User: The target is the HTH-type transcriptional regulator SarZ from Bacillota.

Target sequence: MNITDFKFAILEYTRKINENINKLFNPIFAEYGLTMLQGRILMELFHFGILSIGNLAESINVAGANASAMCKKLENMGYLNRARDKADERVVQVDLTDRGREILLQINEKMNELISRELYKEGEESFREIIRGMEKLNDILERIVSCNQ

Starting minibinder: MDFAFIVFFLYIFFENVLDVVPAVRSGGGDSPRFLARQRRRIRRLRRRLRRVESSDSGDPSPERRRRRRRHLRFQIFSLVFALAVARLFARA

The predicted pose of the binder on its target:
Amino acid sequence: MNITDFKFAILEYTRKINENINKLFNPIFAEYGLTMLQGRILMELFHFGILSIGNLAESINVAGANASAMCKKLENMGYLNRARDKADERVVQVDLTDRGREILLQINEKMNELISRELYKEGEESFREIIRGMEKLNDILERIVSCNQ
Amino acid sequence: MDFAFIVFFLYIFFENVLDVVPAVRSGGGDSPRFLARQRRRIRRLRRRLRRVESSDSGDPSPERRRRRRRHLRFQIFSLVFALAVARLFARA
Repeated sequence: MNITDFKFAILEYTRKINENINKLFNPIFAEYGLTMLQGRILMELFHFGILSIGNLAESINVAGANASAMCKKLENMGYLNRARDKADERVVQVDLTDRGREILLQINEKMNELISRELYKEGEESFREIIRGMEKLNDILERIVSCNQ
Repeated sequence: MDFAFIVFFLYIFFENVLDVVPAVRSGGGDSPRFLARQRRRIRRLRRRLRRVESSDSGDPSPERRRRRRRHLRFQIFSLVFALAVARLFARA
């Protein structure tokens, strides 16, 4: 495999992996009335805690109005609360409700069951091959970083 | 953290790469305006991170400040890495 083929293969598998992750999560999010992007908002709040609409819009790469509209829908579903920041009324903060946390834990359990079931079919050598590939990629990137100083 | 959250954060990471790389690779995405926009986005995030890392961000909770810091670092890392990969591959 030459360098051109390698670059194409990396991009192709990035796309394929992204599509497969979407296929794993999308049906489960849909059971709770969520799109993937709405699920992403809730997952970011769960992991990072309270965020402004501006922070979320930047993170998901949408206009602030689009992020605001999505958060309003999620609030109407009972999954998050919106509140203006007391120090700066122009800033709207969002945080998960208890129900929002509850449904994410349910989604997480459903996904963990599916993923674990398939992982138990894999042998240890398959795991080592994957990790070895990631180590090689990291080594290449470290050398590039060192050369560009 | 469990497998589902790890896999979902990989999804977010790959989304960022795909958003940047196809636009740059397509030839129409070699626009200096697209790359300049992404660089400005990174600069804004870095300024926000510096404010959070100063002790007077107006956030009374050390835990909340740490979470905001991690979120900004995640966003910056994802964009910088995706843009660097896209530029490296676009030279070929």

All structures and outcomes here are computed predictions, and real binding may differ.

What does p.Phe5Met + p.Tyr11Trp + p.Glu15Ala do to the binder?

Model: Predicted binding is unchanged, so the starting design remains the template. In the binder's first helix, Trp11 keeps tyrosine's hydrogen bond to target Asn22 and reaches target Phe25, Phe29 and Arg40. Binder Phe8 loses those same partners, suggesting that the rings merely trade space. Met5 shifts from target Met43 to His47, and Ala15 gives up the hydrogen bond to target Asn18.

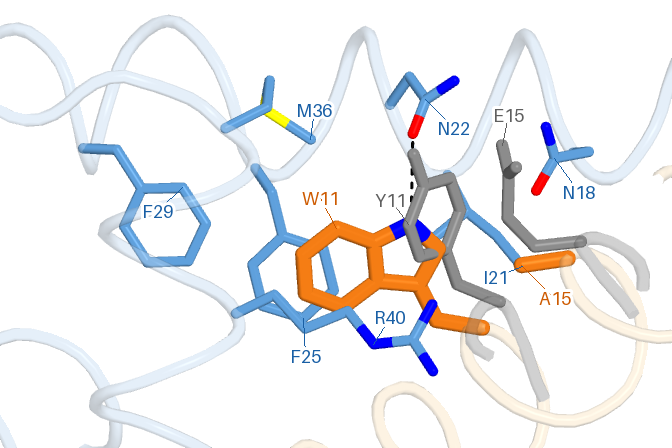
p.Tyr11Trp and p.Glu15Ala near target Asn18, Asn22, Phe25 and Phe29, with old side chains gray, new ones orange and target residues blue. Each close-up shows one of several predicted models, with close polar atoms joined by dashes; the description keeps to bonds found in a majority of the models.

User: What about p.Arg44Asn + p.His71Glu?

Model: The predicted effect is negative, with no reliable placement of the binder. In the template, second-helix Arg44 forms a salt bridge with target Glu58, while third-helix His71 hydrogen-bonds to target Glu44 and rests against Phe48 and Leu51. Removing a positive charge and adding a negative one may suit this acidic surface poorly.

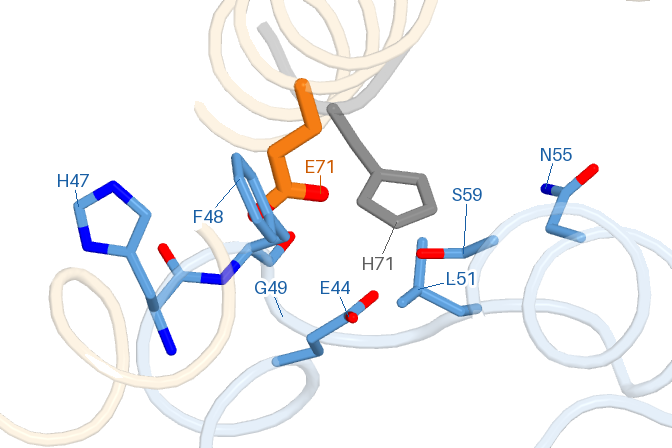
p.His71Glu overlaid on the earlier pose, beside target Glu44, Phe48 and Leu51.

User: And p.Phe5Leu + p.Phe8Ala + p.Arg41Asn?

Model: Predicted binding is greatly reduced, and the pose becomes uncertain. Binder Phe8 normally fills a largely hydrophobic pocket of target Phe25, Phe29, Met36, Arg40 and Met43, which alanine would leave mostly empty. Binder Phe5's contact with target Met43 and Arg41's hydrogen bond to the target Glu58 backbone are also at stake, so the cause is not isolated.

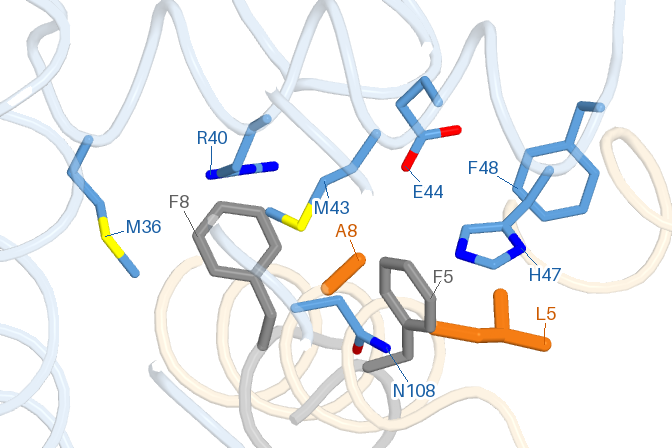
p.Phe8Ala and p.Phe5Leu with target Met36, Arg40, Met43 and His47.

User: How does p.Phe3Ile + p.His71Met fare?

Model: It is level with the template by the score and is not kept. Like phenylalanine, Ile3 touches target Ile115 and Leu119 and makes a backbone hydrogen bond to Asn112. Met71 retains target Phe48 and Leu51 without the bond to Glu44, so that bond seems dispensable here.

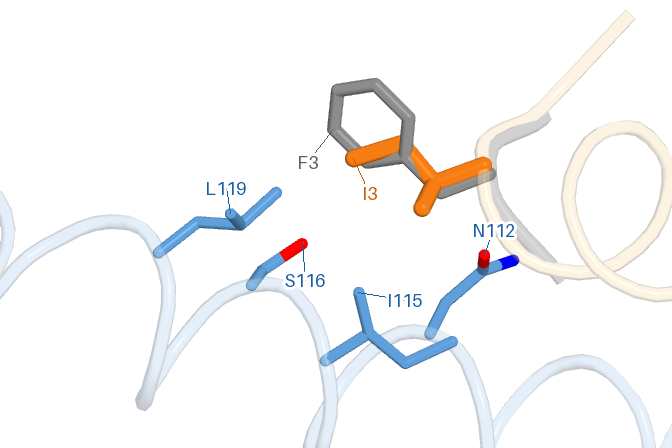
p.Phe3Ile beside target Asn112, Ile115 and Leu119.

User: What happens with p.Arg41His + p.His71Leu?

Model: This pair is predicted to destabilize the complex, and its contacts cannot be read with confidence. Histidine is shorter than arginine and mostly neutral, so position 41 may lose its hold on target Glu58 and Asn61. Since position 71 tolerates methionine, suspicion leans toward 41, although branched leucine could also fit badly.

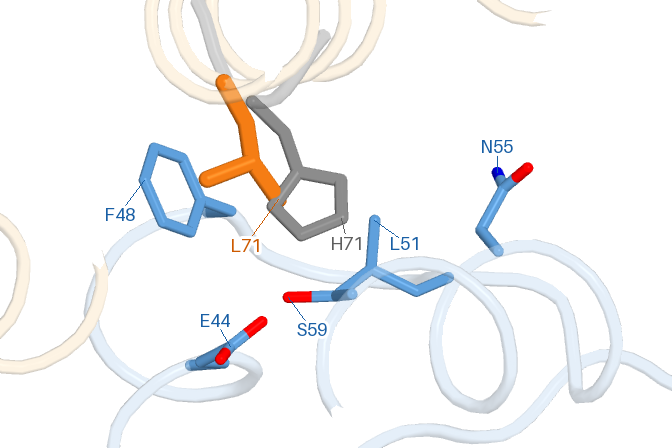
p.His71Leu superimposed on the earlier pose, with target Glu44, Phe48 and Leu51.

User: What does p.Asn16Arg do alone?

Model: Predicted binding is improved, making this the new template. Asn16, in the first helix, only grazes target Arg40. The longer arginine hydrogen-bonds to the backbone of target Ser59, as binder Gln75 now does too. These bonds apparently outweigh the like charge of nearby target Arg40 and some lost contacts, including binder Arg48's salt bridge to target Glu58.

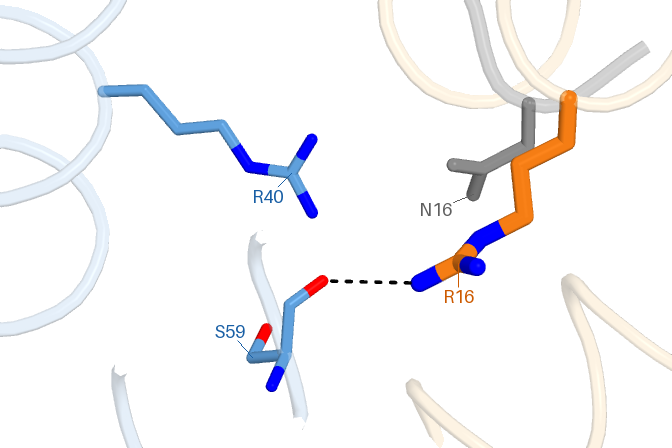
p.Asn16Arg with target Arg40 and Ser59.

User: Next is p.Phe14Trp + p.Arg67Glu + p.Phe74Val.

Model: The predicted effect is strongly negative, and no dependable pose emerges. Binder Phe14 lies against target Thr14, Ile17 and Asn18, where tryptophan may be too bulky. Binder Arg67 and Phe74 both cover target Phe48, and shorter replacements could expose it. Any of these might be responsible.

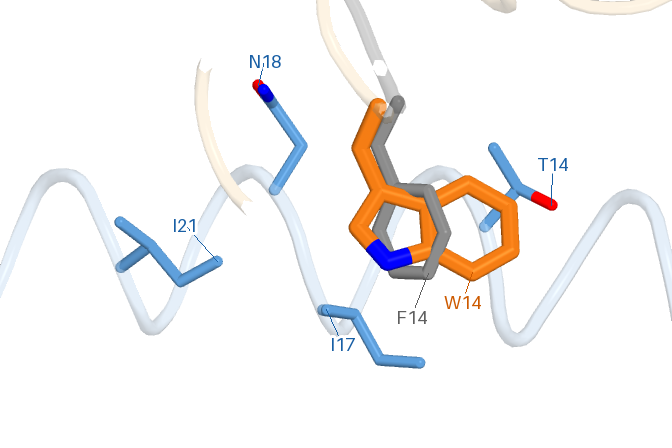
p.Phe14Trp facing target Thr14, Ile17, Asn18 and Ile21.

User: What about p.Phe8Tyr + p.Phe89Leu?

Model: Predicted binding is about the same, and the template stands. Tyr8 keeps the pocket contacts and adds hydrogen bonds to the backbone of target Met36 and Arg40, perhaps just repaying the cost of burying a hydroxyl. Near the binder's C-terminus, Leu89 still touches target Lys7 and Ile10, gains a backbone bond to Lys7 and loses Leu11.

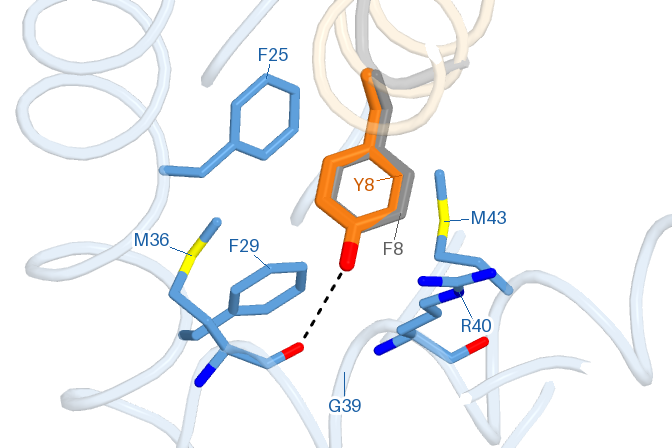
p.Phe8Tyr among target Phe25, Phe29, Met36, Arg40 and Met43.

User: And p.Leu18Tyr + p.Arg67Ile?

Model: The predicted effect is neutral, so neither is adopted. Tyr18 touches only target Arg15, whereas leucine also meets Thr14 and Asn18. Ile67 extends arginine's contact with target Phe48 to Gly49 and Ile50, suggesting that a nonpolar side chain can serve there. A loss and a gain may be cancelling.

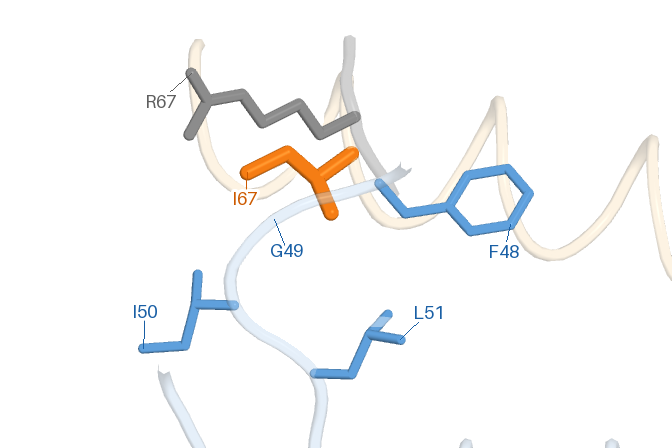
p.Arg67Ile next to target Phe48, Gly49 and Ile50.

User: How does p.Phe14Leu + p.Gln75Arg + p.Phe89Leu compare?

Model: It is superior by the score, and all three substitutions enter the template. Gln75 contacts only target Ser59. Arg75 gives up the backbone bond there but hydrogen-bonds to target Asn55 and forms a salt bridge with Glu58. Leu14 keeps phenylalanine's partners, and Leu89 touches target Ile10 and Leu11 but not Lys7. The charge pairing is a plausible source of the gain, though it is not tested alone.

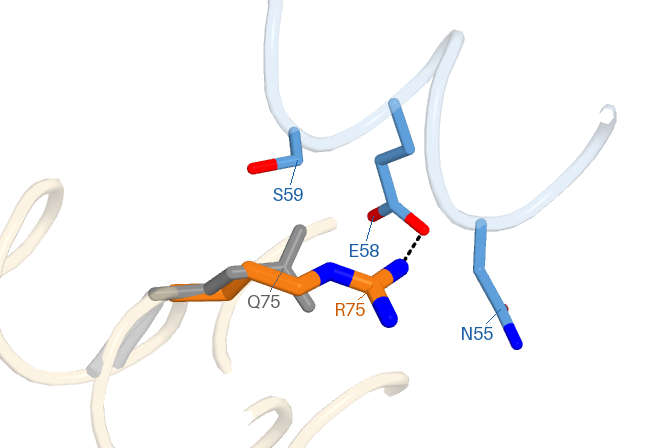
p.Gln75Arg with target Asn55, Glu58 and Ser59.

User: What is the effect of p.Phe5Ser?

Model: Predicted binding is unchanged, as is the template. Phe5 by now touches target Met43, Phe46, His47 and Asn108, and serine replaces all that with a hydrogen bond to His47. Together with the methionine result, this suggests the ring is optional despite its broad contact.

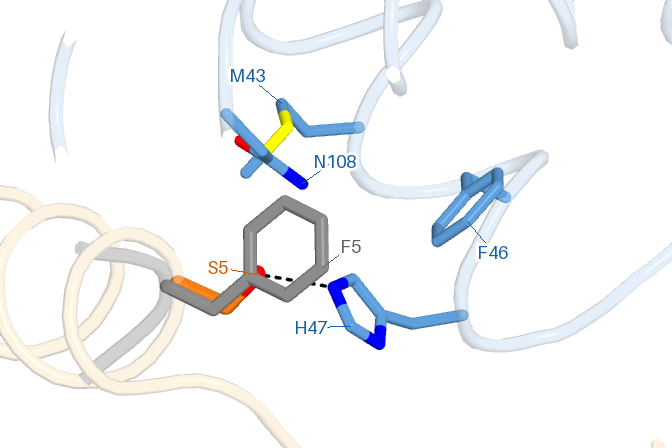
p.Phe5Ser near target Met43, Phe46, His47 and Asn108.

User: And p.Arg48Glu?

Model: The two designs are comparable by the score, so arginine stays. Binder Arg48 hydrogen-bonds to target Asn55, while glutamate makes no lasting contact. Tolerance of a charge reversal implies that this second-helix position is peripheral in the current template.

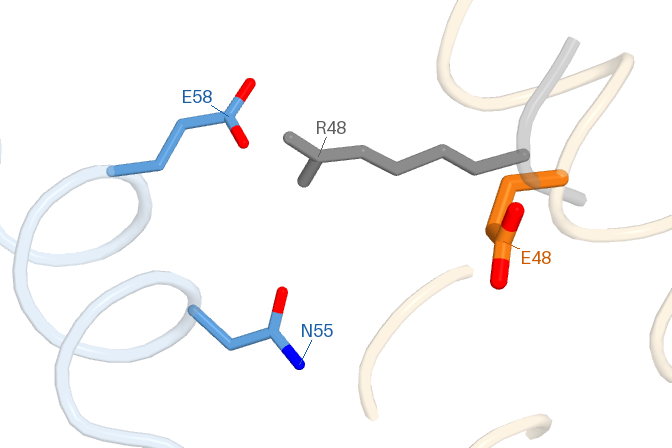
p.Arg48Glu with target Asn55 and Glu58.

User: What does p.Phe9Asn do?

Model: It is predicted to destabilize the complex and is dropped. Binder Phe9 rests on target His47, which the small, polar asparagine hardly reaches. Covering that ring with a large nonpolar side chain therefore appears to matter.

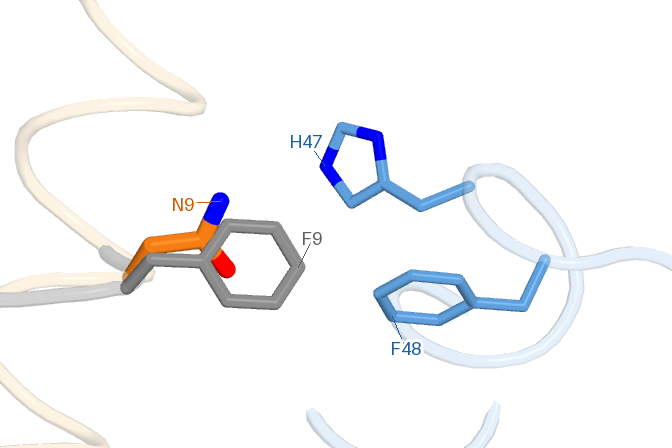
p.Phe9Asn beside target His47 and Phe48.

User: What about p.Ala4Pro + p.Val20Thr?

Model: The predicted effect is positive, and both are carried forward. Ala4 touches target Met111 and makes a backbone bond to Asn112. Proline cannot donate that bond, but its ring nestles against target Asn108, Met111, Asn112 and Ile115, and proline often suits a helix's first turn. Position 20 has no stable target contact either way, so Pro4 is the likelier, though unproven, contributor.

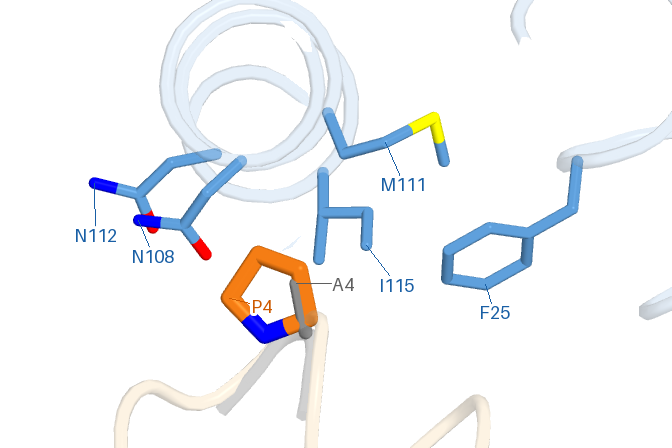
p.Ala4Pro against target Asn108, Met111, Asn112 and Ile115.

User: And p.Ile12Ser + p.Leu45Arg?

Model: The variant is far inferior by the score, despite new polar contacts. Ser12 hydrogen-bonds to target Arg40, which isoleucine simply leans on, and Arg45 forms a salt bridge with target Glu58, which leucine scarcely meets. Binder Phe9 also shifts off target Phe48 toward Arg40, Met43 and Glu44. Losing two hydrophobic side chains may disturb the interface or the binder's own packing.

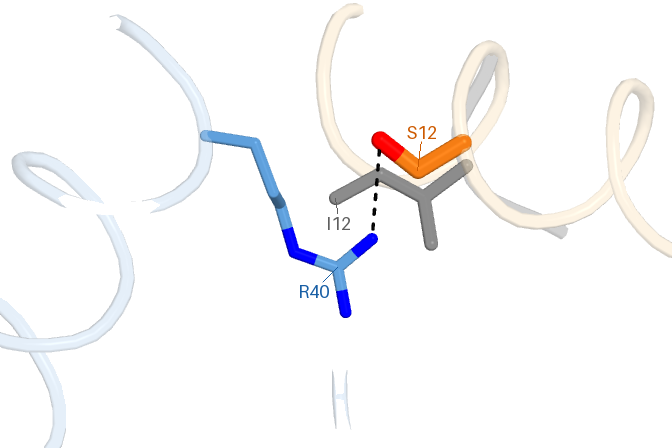
p.Ile12Ser beside target Arg40.

User: How does p.Ala84Val + p.Ala92Pro fare?

Model: Predicted binding is improved, and this becomes the template. The local contacts do not explain it: Val84 loses alanine's faint touch on target Leu141, Ile144 and Val145, and terminal Pro92 has less contact with target Lys7 than alanine does. Elsewhere, binder Arg41 regains a hydrogen bond to the target Glu58 backbone, so the effect may be indirect.

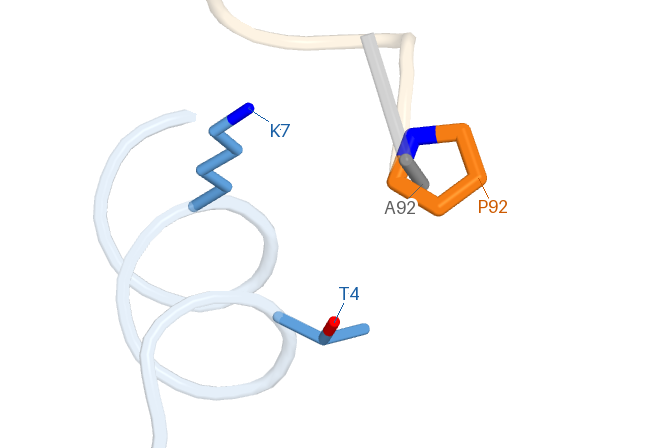
p.Ala92Pro near target Thr4 and Lys7.

User: What happens with p.Phe8Tyr + p.Leu88Phe?

Model: Predicted binding is reduced, so the template is retained. Tyr8 again bonds to the backbone of target Met36 and Arg40, but no longer packs against Met36. Phe88 keeps leucine's backbone bond to target Lys7 and adds packing there. Binder Arg41 loses its salt bridge to target Glu58, while binder Arg44 and Arg48 each gain one. Tyr8 is part of a neutral trial earlier, so Phe88 or the altered template may account for the difference.

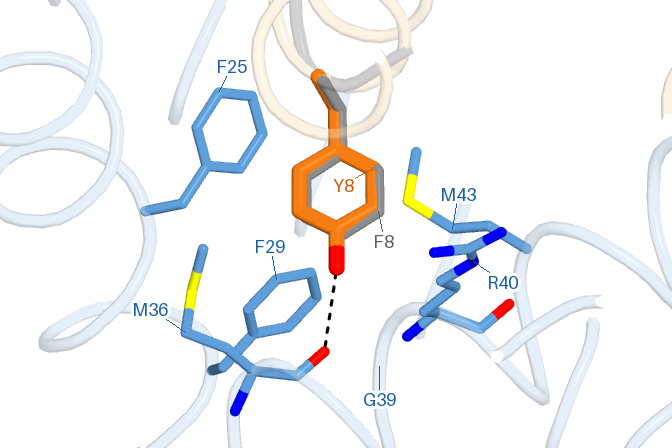
p.Phe8Tyr with target Phe25, Phe29, Met36, Gly39, Arg40 and Met43.

User: Which design is best overall, and what does this target want?

Model: The best carries p.Ala4Pro + p.Phe14Leu + p.Asn16Arg + p.Val20Thr + p.Gln75Arg + p.Ala84Val + p.Phe89Leu + p.Ala92Pro. Its predicted binding is greatly improved over the start, and its interface is modelled with confidence.

Final minibinder: MDFPFIVFFLYIFLERVLDTVPAVRSGGGDSPRFLARQRRRIRRLRRRLRRVESSDSGDPSPERRRRRRRHLRFRIFSLVFALVVARLLARP

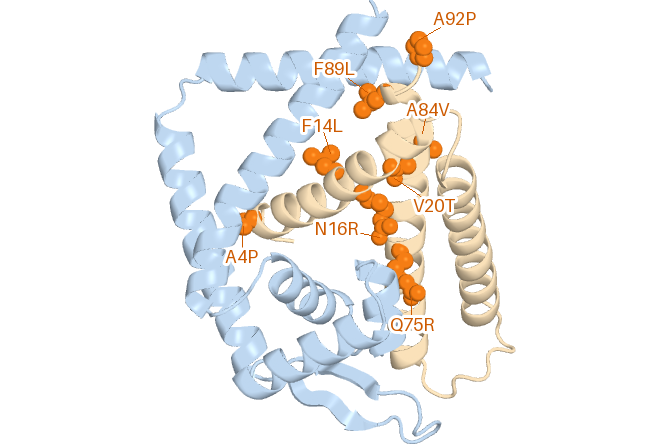
The whole final complex, with the target pale blue, the binder pale orange and side chains that differ from the start as orange spheres.

The predictions favor a mostly hydrophobic face on the binder's first helix: Phe8 in the pocket around target Phe25, Phe29 and Met43, Phe9 over target His47 and Phe48, and an aromatic residue at 11 that hydrogen-bonds to target Asn22. Proline fits at 4 and leucine at 14. On the third helix, His71 and Phe74 cover target Phe48.

They also favor arginines at binder positions 16, 41 and 75, reaching the target's Asn55, Glu58 and Ser59 patch. Only Arg16's benefit is shown in isolation. Binder positions 3, 5 and 48 appear more forgiving.

The clearest thing to avoid is a small polar residue at binder position 9. Combined trials also argue against shrinking Phe8 or Phe74, enlarging position 14, replacing Arg41, placing glutamate at 67 or 71, and trading the hydrophobic side chains at 12 and 45 for polar ones, even when new hydrogen bonds or salt bridges result.